# Fitting a helical minibinder to the loops of a cyclophilin-like domain

A site built mostly from loops poses a mixed chemical problem: a binder must satisfy exposed backbone groups and cover hydrophobic side chains while accommodating the charges between them. The target here, a cyclophilin TM1367-like domain-containing protein from the FCB group, presented such a surface to an 84-residue minibinder.

Target sequence: MALTILRTIRPSPTWQDTLISVREGQRVVFDVEEVWSPDMRDQIAWCGADGVYKHAAGDGYLLPGANVGSLVARIGDGPVFAVGARHDIISDHSGTLFLAMNDNPDFNCQAGKVVAQVILFDSA

Starting binder: MFRILVNSIAYQVYEVVKDKDKFTEEEIRRGLRDAVALYKFIRKELGYSREEIEKVLGALLEQYFGSKENAEEGLKIVFRIVDE

Modelled complex:
Amino acid sequence: MALTILRTIRPSPTWQDTLISVREGQRVVFDVEEVWSPDMRDQIAWCGADGVYKHAAGDGYLLPGANVGSLVARIGDGPVFAVGARHDIISDHSGTLFLAMNDNPDFNCQAGKVVAQVILFDSA
Amino acid sequence: MFRILVNSIAYQVYEVVKDKDKFTEEEIRRGLRDAVALYKFIRKELGYSREEIEKVLGALLEQYFGSKENAEEGLKIVFRIVDE
Repeated sequence: MALTILRTIRPSPTWQDTLISVREGQRVVFDVEEVWSPDMRDQIAWCGADGVYKHAAGDGYLLPGANVGSLVARIGDGPVFAVGARHDIISDHSGTLFLAMNDNPDFNCQAGKVVAQVILFDSA
Repeated sequence: MFRILVNSIAYQVYEVVKDKDKFTEEEIRRGLRDAVALYKFIRKELGYSREEIEKVLGALLEQYFGSKENAEEGLKIVFRIVDE
């Protein structure tokens, strides 16, 4: 049995509180739609939650190594992980789900939004 | 804004399609999910026609691929997915 929740996520590296509580051991599925950009004027930067294809983030981003502009998450005090357009996990942590764009907080040219469908399953 | 958005489509189509022999059909569909979403955004929110988008996209793909034949194939692939 599953609960489906929709959240609109702004293209910001500031953690966004989804008001969704996740428990350790709970399966969570993400399915993320729509488009955003870490730099609205860049000729190639408009993307979805997978971020800018083949453009891995460097130091100073929320999740180095993941694509620039990708959707990233943390649950409670847990580590940041990549969500992308689709992700299916068993959570290792209990706490609030936070979402953000994998962007450098020194930048200020973002645009658009994504809509995350967060699907929570009962713990078995 | 129109040209930037269409160029972002072209970039994604080029990068996925140039390596299509390394991908399954489902991987190609997933790789072009953003291009399809951008197309729909331009149609719905900016009010451009399919024909207007296709004309600019085709020209940009020709620049990316350096080949009219490959650009036409890339265009065919992305619009097949759009039409699903």

All structures and effects on binding were computed, not measured, with each verdict reflecting a model's assessment of the predicted interface.

Initially, binder helix 1 ran past target Gln43, Ile44 and Trp46 toward Tyr53 and Lys54, while helix 2 met target Val35, Trp46, Cys47 and Gly48. In each round, a script made replacements in the incumbent, the best binder so far.

## Round 1

p.Ile4Ala was predicted to impair binding greatly. In helix 1, isoleucine had rested against target Arg41 and Gln43, whereas alanine only grazed Gln43. Binder Gln12 also lost its hydrogen bond to the target Trp46 backbone. Both losses may have mattered in this sequence background.

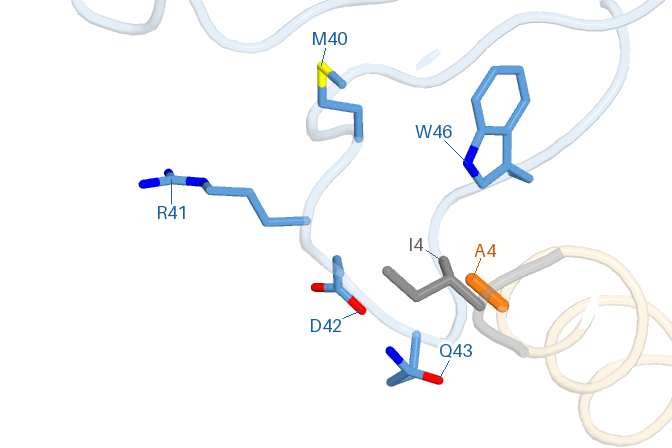
p.Ile4Ala near target Arg41 and Gln43, with the old side chain gray, the new one orange and target residues blue. Only one of the repeated predictions is pictured each time, with dashes for its possible hydrogen bonds; the text counts only contacts that most of the models share.

## Round 2

p.Ile4Ala + p.Asp34Ser + p.Gln63Lys ranked better and became the incumbent. Ala4 again gave up packing, and Lys63 in helix 3 made no lasting target contact. In helix 2, Ser34 kept aspartate's contact with target Cys47 and its hydrogen bond to the Gly48 backbone. Removing a negative charge near target Asp50 plausibly helped, although Ser34 and Lys63 were not tested apart.

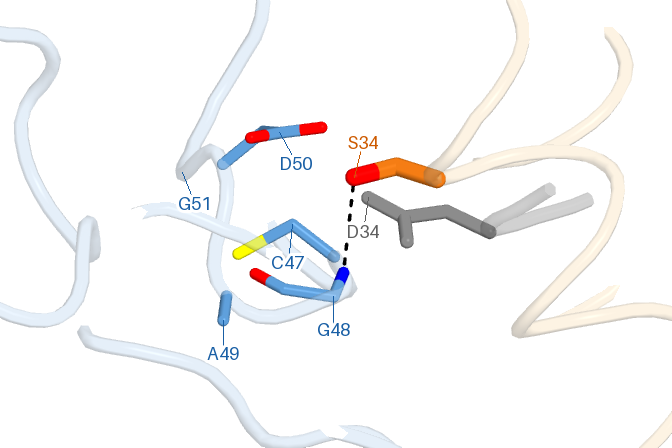
p.Asp34Ser beside target Cys47, Gly48 and Asp50.

## Round 3

Predicted affinity was lower with p.Glu15Asp. The shorter helix 1 acid retained the salt bridge to target Lys54 but no longer lay against Tyr53. Binder Tyr11 also lost hydrogen bonds to target His55 and the Tyr53 backbone. Glutamate's extra methylene apparently mattered more than the contacts gained along helix 2.

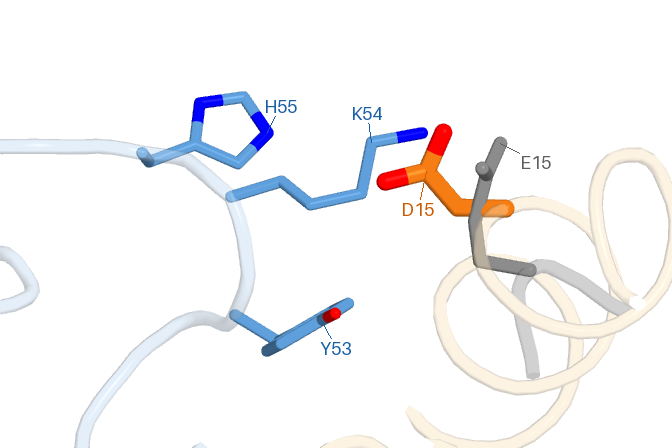
p.Glu15Asp with target Tyr53, Lys54 and His55.

## Round 4

p.Met1Asn + p.Ala4Ile + p.Leu38Ile left the ranking essentially unchanged and was not kept. At the binder's N-terminus, Asn1 gave up methionine's contact with target Trp46. Ile4 packed against target Gln43, and Ile38 in helix 2 reached target Cys47 as well as Val35 and Trp46. Gains and losses may have cancelled.

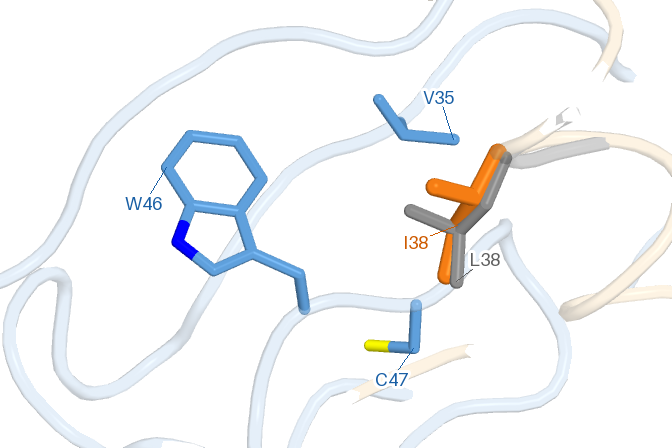
p.Leu38Ile near target Val35, Trp46 and Cys47.

## Round 5

The calculation strongly disfavored p.Leu5Ile + p.Phe23Gln + p.Ser34Gln. Ile5 still met target Trp46, and binder loop position 23 remained peripheral. Gln34 left target Cys47 for Gly48 and Asp50, adding a hydrogen bond to the Gly51 backbone. Its length, or the branching of Ile5, may have fitted poorly despite that extra bond.

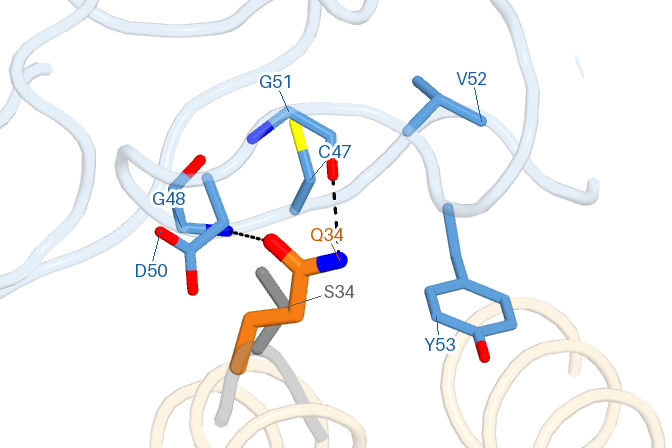
p.Ser34Gln among target Cys47, Gly48, Asp50 and Gly51.

## Round 6

p.Ser8Arg produced a large predicted loss. From helix 1, serine had nestled against target Ile44 and Trp46 and hydrogen-bonded to the Gln43 and Trp46 backbone. The arginine variant could not be placed reliably, probably because a long, charged side chain could not fit where a small hydroxyl had met the loop.

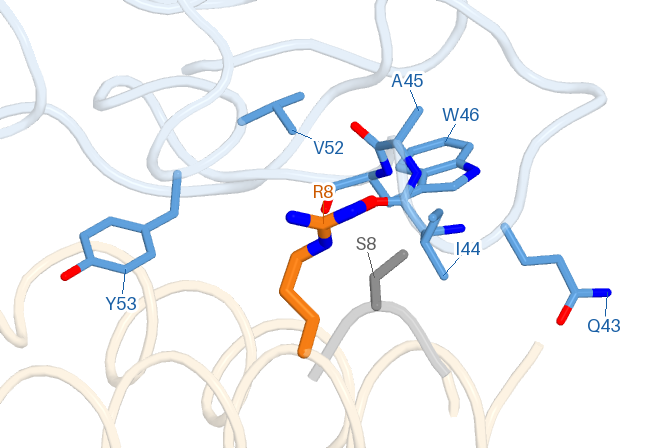
p.Ser8Arg with target Gln43, Ile44 and Trp46.

## Round 7

p.Leu5Phe + p.Ser34Thr + p.Lys63Glu ranked far worse. Phe5 stayed against target Trp46, and Glu63 remained off the interface. Thr34 retained contact with target Cys47, but its hydrogen bond moved from the Gly48 backbone to that of Gly51. Added bulk at binder position 5 or 34 was a possible cause.

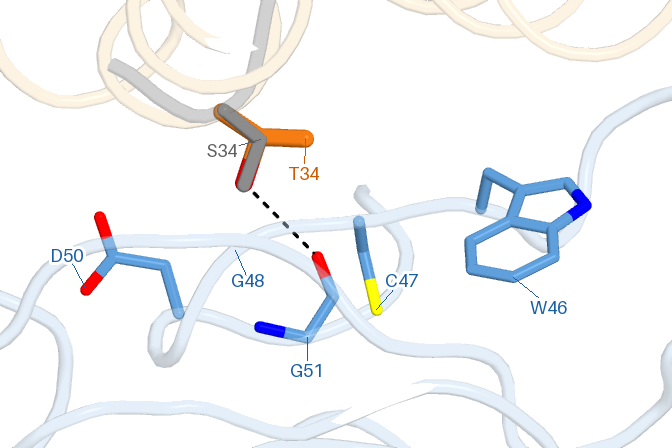
p.Ser34Thr beside target Cys47, Gly48 and Gly51.

## Round 8

Predicted affinity hardly changed with p.Arg30Lys, and the incumbent stood. Both helix 2 side chains only brushed target Asp50, consistent with a charge-preserving exchange at the rim.

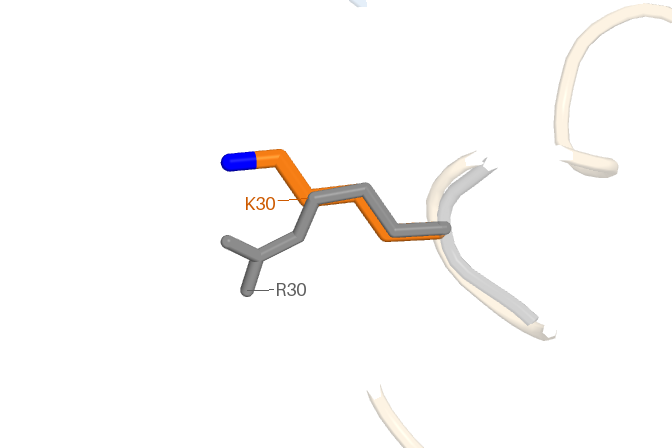
p.Arg30Lys, with no target residue near enough to draw.

## Round 9

p.Leu5Met was predicted to improve binding and was carried forward. Both residues packed from helix 1 against target Trp46, so the contacts alone did not explain the gain. Flexible, unbranched methionine may have conformed better to the indole ring.

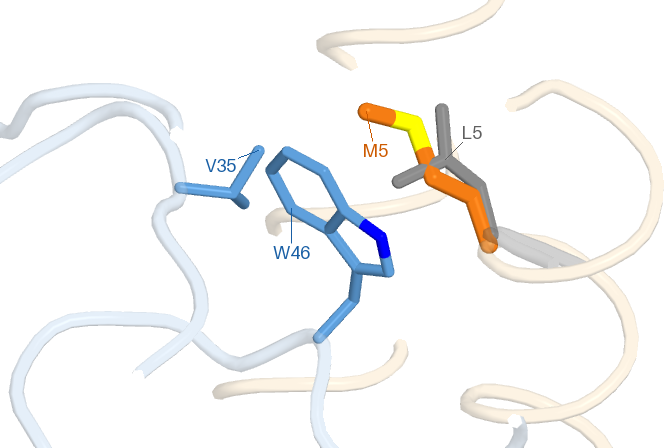
p.Leu5Met near target Val35 and Trp46.

## Round 10

p.Ala4Gly + p.Tyr11Phe + p.Lys18Glu lowered predicted affinity sharply. Phe11 still touched target Ile44 but lacked tyrosine's hydroxyl, and the hydrogen bond to the target Tyr53 backbone disappeared. Binder Glu15 also lost its packing there, and Gly4 may have loosened helix 1. Removing the like-charge pairing of binder Lys18 with target Lys54 yielded no salt bridge in return.

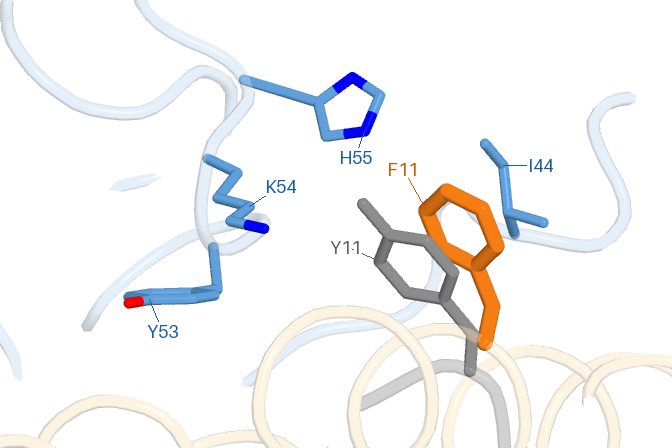
p.Tyr11Phe with target Ile44, Tyr53 and His55.

## Round 11

A large predicted loss followed p.Val16Trp + p.Arg33Phe + p.Leu38Val. Trp16 kept contact with target Tyr53, and Val38 with target Val35 and Trp46. In helix 2, however, Phe33 could not replace arginine's salt bridge to target Asp50, and binder Tyr11 lost its bond to the target Tyr53 backbone. Either polar loss could have contributed.

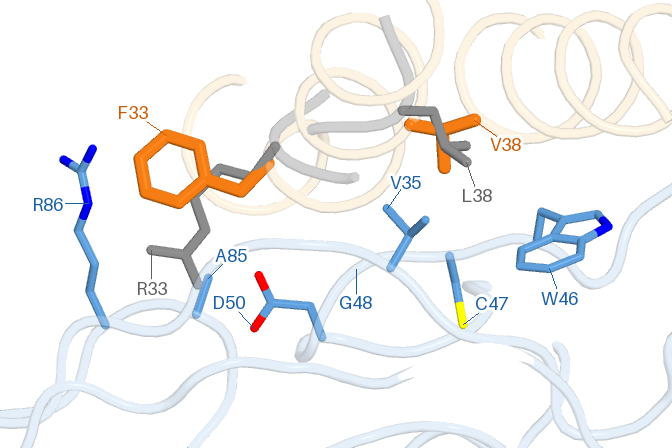
p.Leu38Val + p.Arg33Phe near target Val35, Trp46, Asp50 and Ala85.

## Round 12

p.Glu25Pro was neutral in the calculation and was not adopted. Neither residue engaged the target steadily, and the position lay early in helix 2, where proline is generally easiest to tolerate.

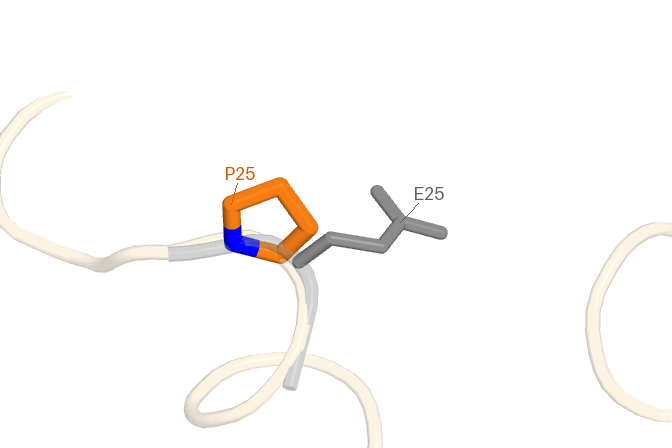
p.Glu25Pro, with no target residue within drawing distance.

## Round 13

p.Ser8Leu + p.Leu38Thr + p.Phe41Leu was heavily disfavored by the calculation. No dependable binding arrangement emerged. Leu8 removed the hydroxyl facing the target backbone, while the other replacements shrank side chains that had covered target Val35. Crowding at binder position 8 would agree with round 6, but was not isolated.

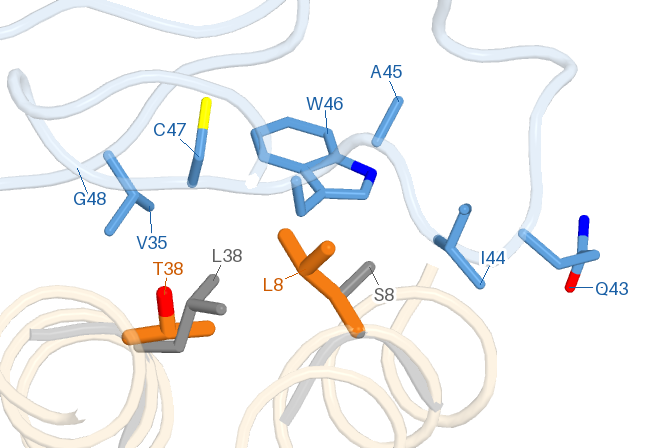
p.Ser8Leu + p.Leu38Thr laid onto the incumbent's pose, near target Val35, Gln43 and Trp46.

## Round 14

Predicted affinity was higher with p.Ala4Ile + p.Asn7Ser + p.Gln12Glu, which became the incumbent. Ile4 covered target Arg41, Gln43 and Trp46, although binder Met1 left Trp46. Ser7 kept asparagine's hydrogen bond to the target Gln43 backbone and added one to its side chain. Glu12 settled against target Tyr53, which glutamine had only skimmed. Together, they appeared to seat helix 1 more closely.

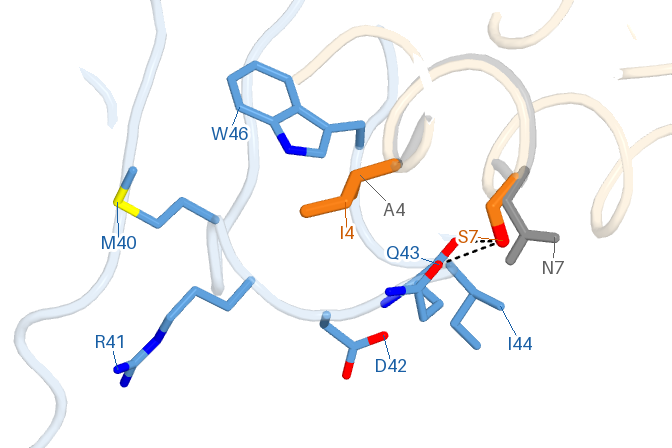
p.Ala4Ile + p.Asn7Ser beside target Arg41, Gln43 and Trp46.

## Round 15

p.Arg33Tyr + p.Ser34Lys + p.Leu38Gln ranked much worse. The binder's placement became uncertain, leaving its new contacts unknown. Helix 2 lost the arginine paired with target Asp50, gained a long side chain beside target Gly48 and turned polar opposite target Val35 and Trp46. Any of these might have been responsible.

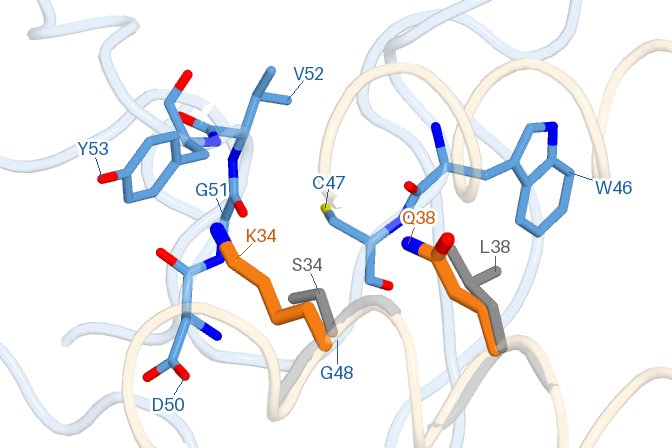
p.Ser34Lys + p.Leu38Gln superimposed on the incumbent's pose, near target Trp46, Gly48 and Asp50.

## Round 16

p.Ile4His + p.Met5Ile + p.Leu38Met was predicted to impair binding. His4 bonded to the target Met40 backbone but relinquished Trp46, which binder Ile5 and Met38 still touched. Binder Ser7 lost its bond to the target Gln43 side chain. A poorer fit around the tryptophan may have outweighed the new contacts.

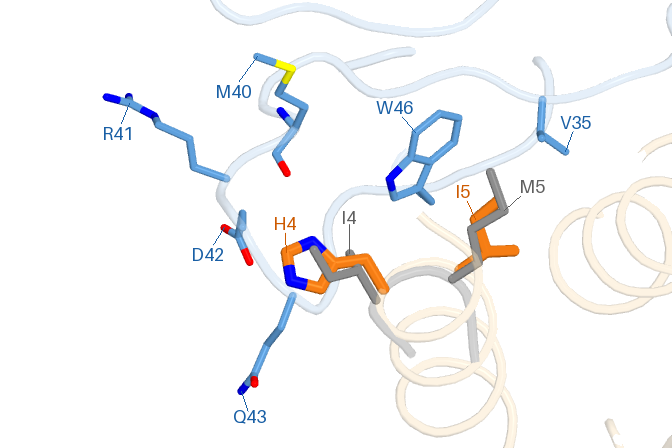
p.Ile4His + p.Met5Ile with target Met40, Gln43 and Trp46.

## Round 17

With p.Ser7Asn + p.Glu12Lys + p.Arg30Tyr, predicted affinity was far lower. Asn7 kept only the bond to the target Gln43 backbone, and Tyr30 stayed marginal. Lys12 left target Tyr53 for Cys47 and the Ile44 and Trp46 backbone, while binder Ile4 lost contact with Trp46. The new hydrogen bonds apparently did not repay the lost packing.

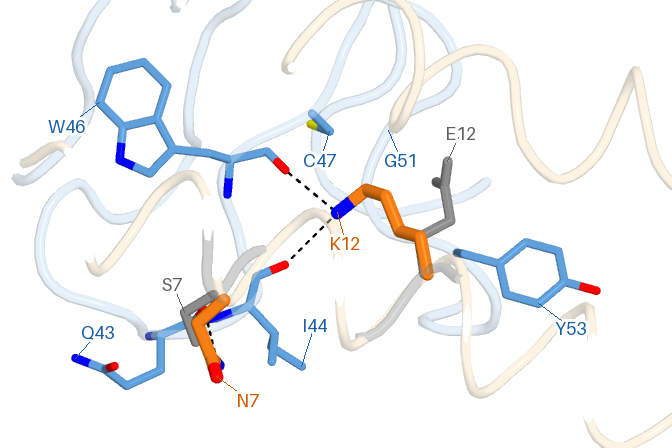
p.Glu12Lys + p.Ser7Asn near target Gln43, Ile44, Trp46 and Tyr53.

## Round 18

The calculation strongly disfavored p.Tyr11Val + p.Ser34Ala + p.Leu38Tyr. The modelled complex was too uncertain to interpret. Binder Tyr11 and Ser34 had bonded to the target backbone at Tyr53 and Gly48, respectively. Losing their hydroxyls, or crowding target Trp46 with binder Tyr38, could explain the result.

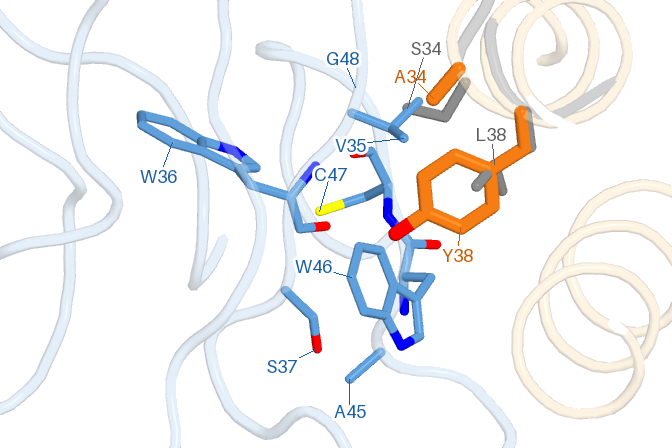
p.Leu38Tyr + p.Ser34Ala overlaid on the incumbent's pose, near target Val35, Trp46 and Gly48.

## Round 19

p.Glu15Val + p.Asp19Tyr + p.Leu38Phe gave a large predicted loss. No trustworthy placement was found. Both binder acids that had paired with target Lys54 were gone, and Phe38 may have been too bulky beside target Val35 and Trp46.

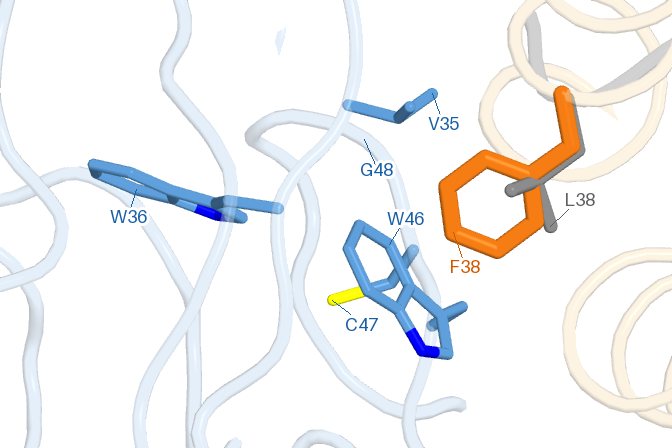
p.Leu38Phe laid onto the incumbent's pose, beside target Val35 and Trp46.

## The final design and what the predictions favored

The round 14 design was best overall and ranked far better than the start. It carried p.Leu5Met + p.Asn7Ser + p.Gln12Glu + p.Asp34Ser + p.Gln63Lys, with Ile4 restored.

Final binder: MFRIMVSSIAYEVYEVVKDKDKFTEEEIRRGLRSAVALYKFIRKELGYSREEIEKVLGALLEKYFGSKENAEEGLKIVFRIVDE

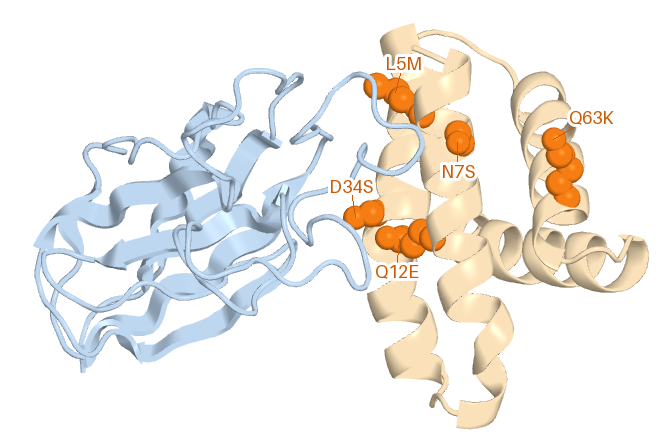
The final complex, with the target pale blue, the binder pale orange and side chains differing from the start as orange spheres.

The predictions favored small hydroxyl side chains against the target's loop backbone, most clearly binder Ser8, with Ser7 and Ser34 supported by combined replacements. Around target Val35 and Trp46, they favored hydrophobic cover from binder Ile4, Met5, Leu38 and Phe41, although the value of Ile4 seemed to depend on background. Near target Tyr53 and Lys54, the preferred binder offered a hydrogen-bonding Tyr11, a long acid at position 15 and Asp19, while its Arg33 paired with target Asp50.

The calculations disfavored arginine at binder position 8 and a shorter acid at 15. Less certainly, because these changes came in groups, they argued against enlarging Ser34, removing the Tyr11 hydroxyl, abandoning the salt bridges or placing aromatic or polar residues at position 38.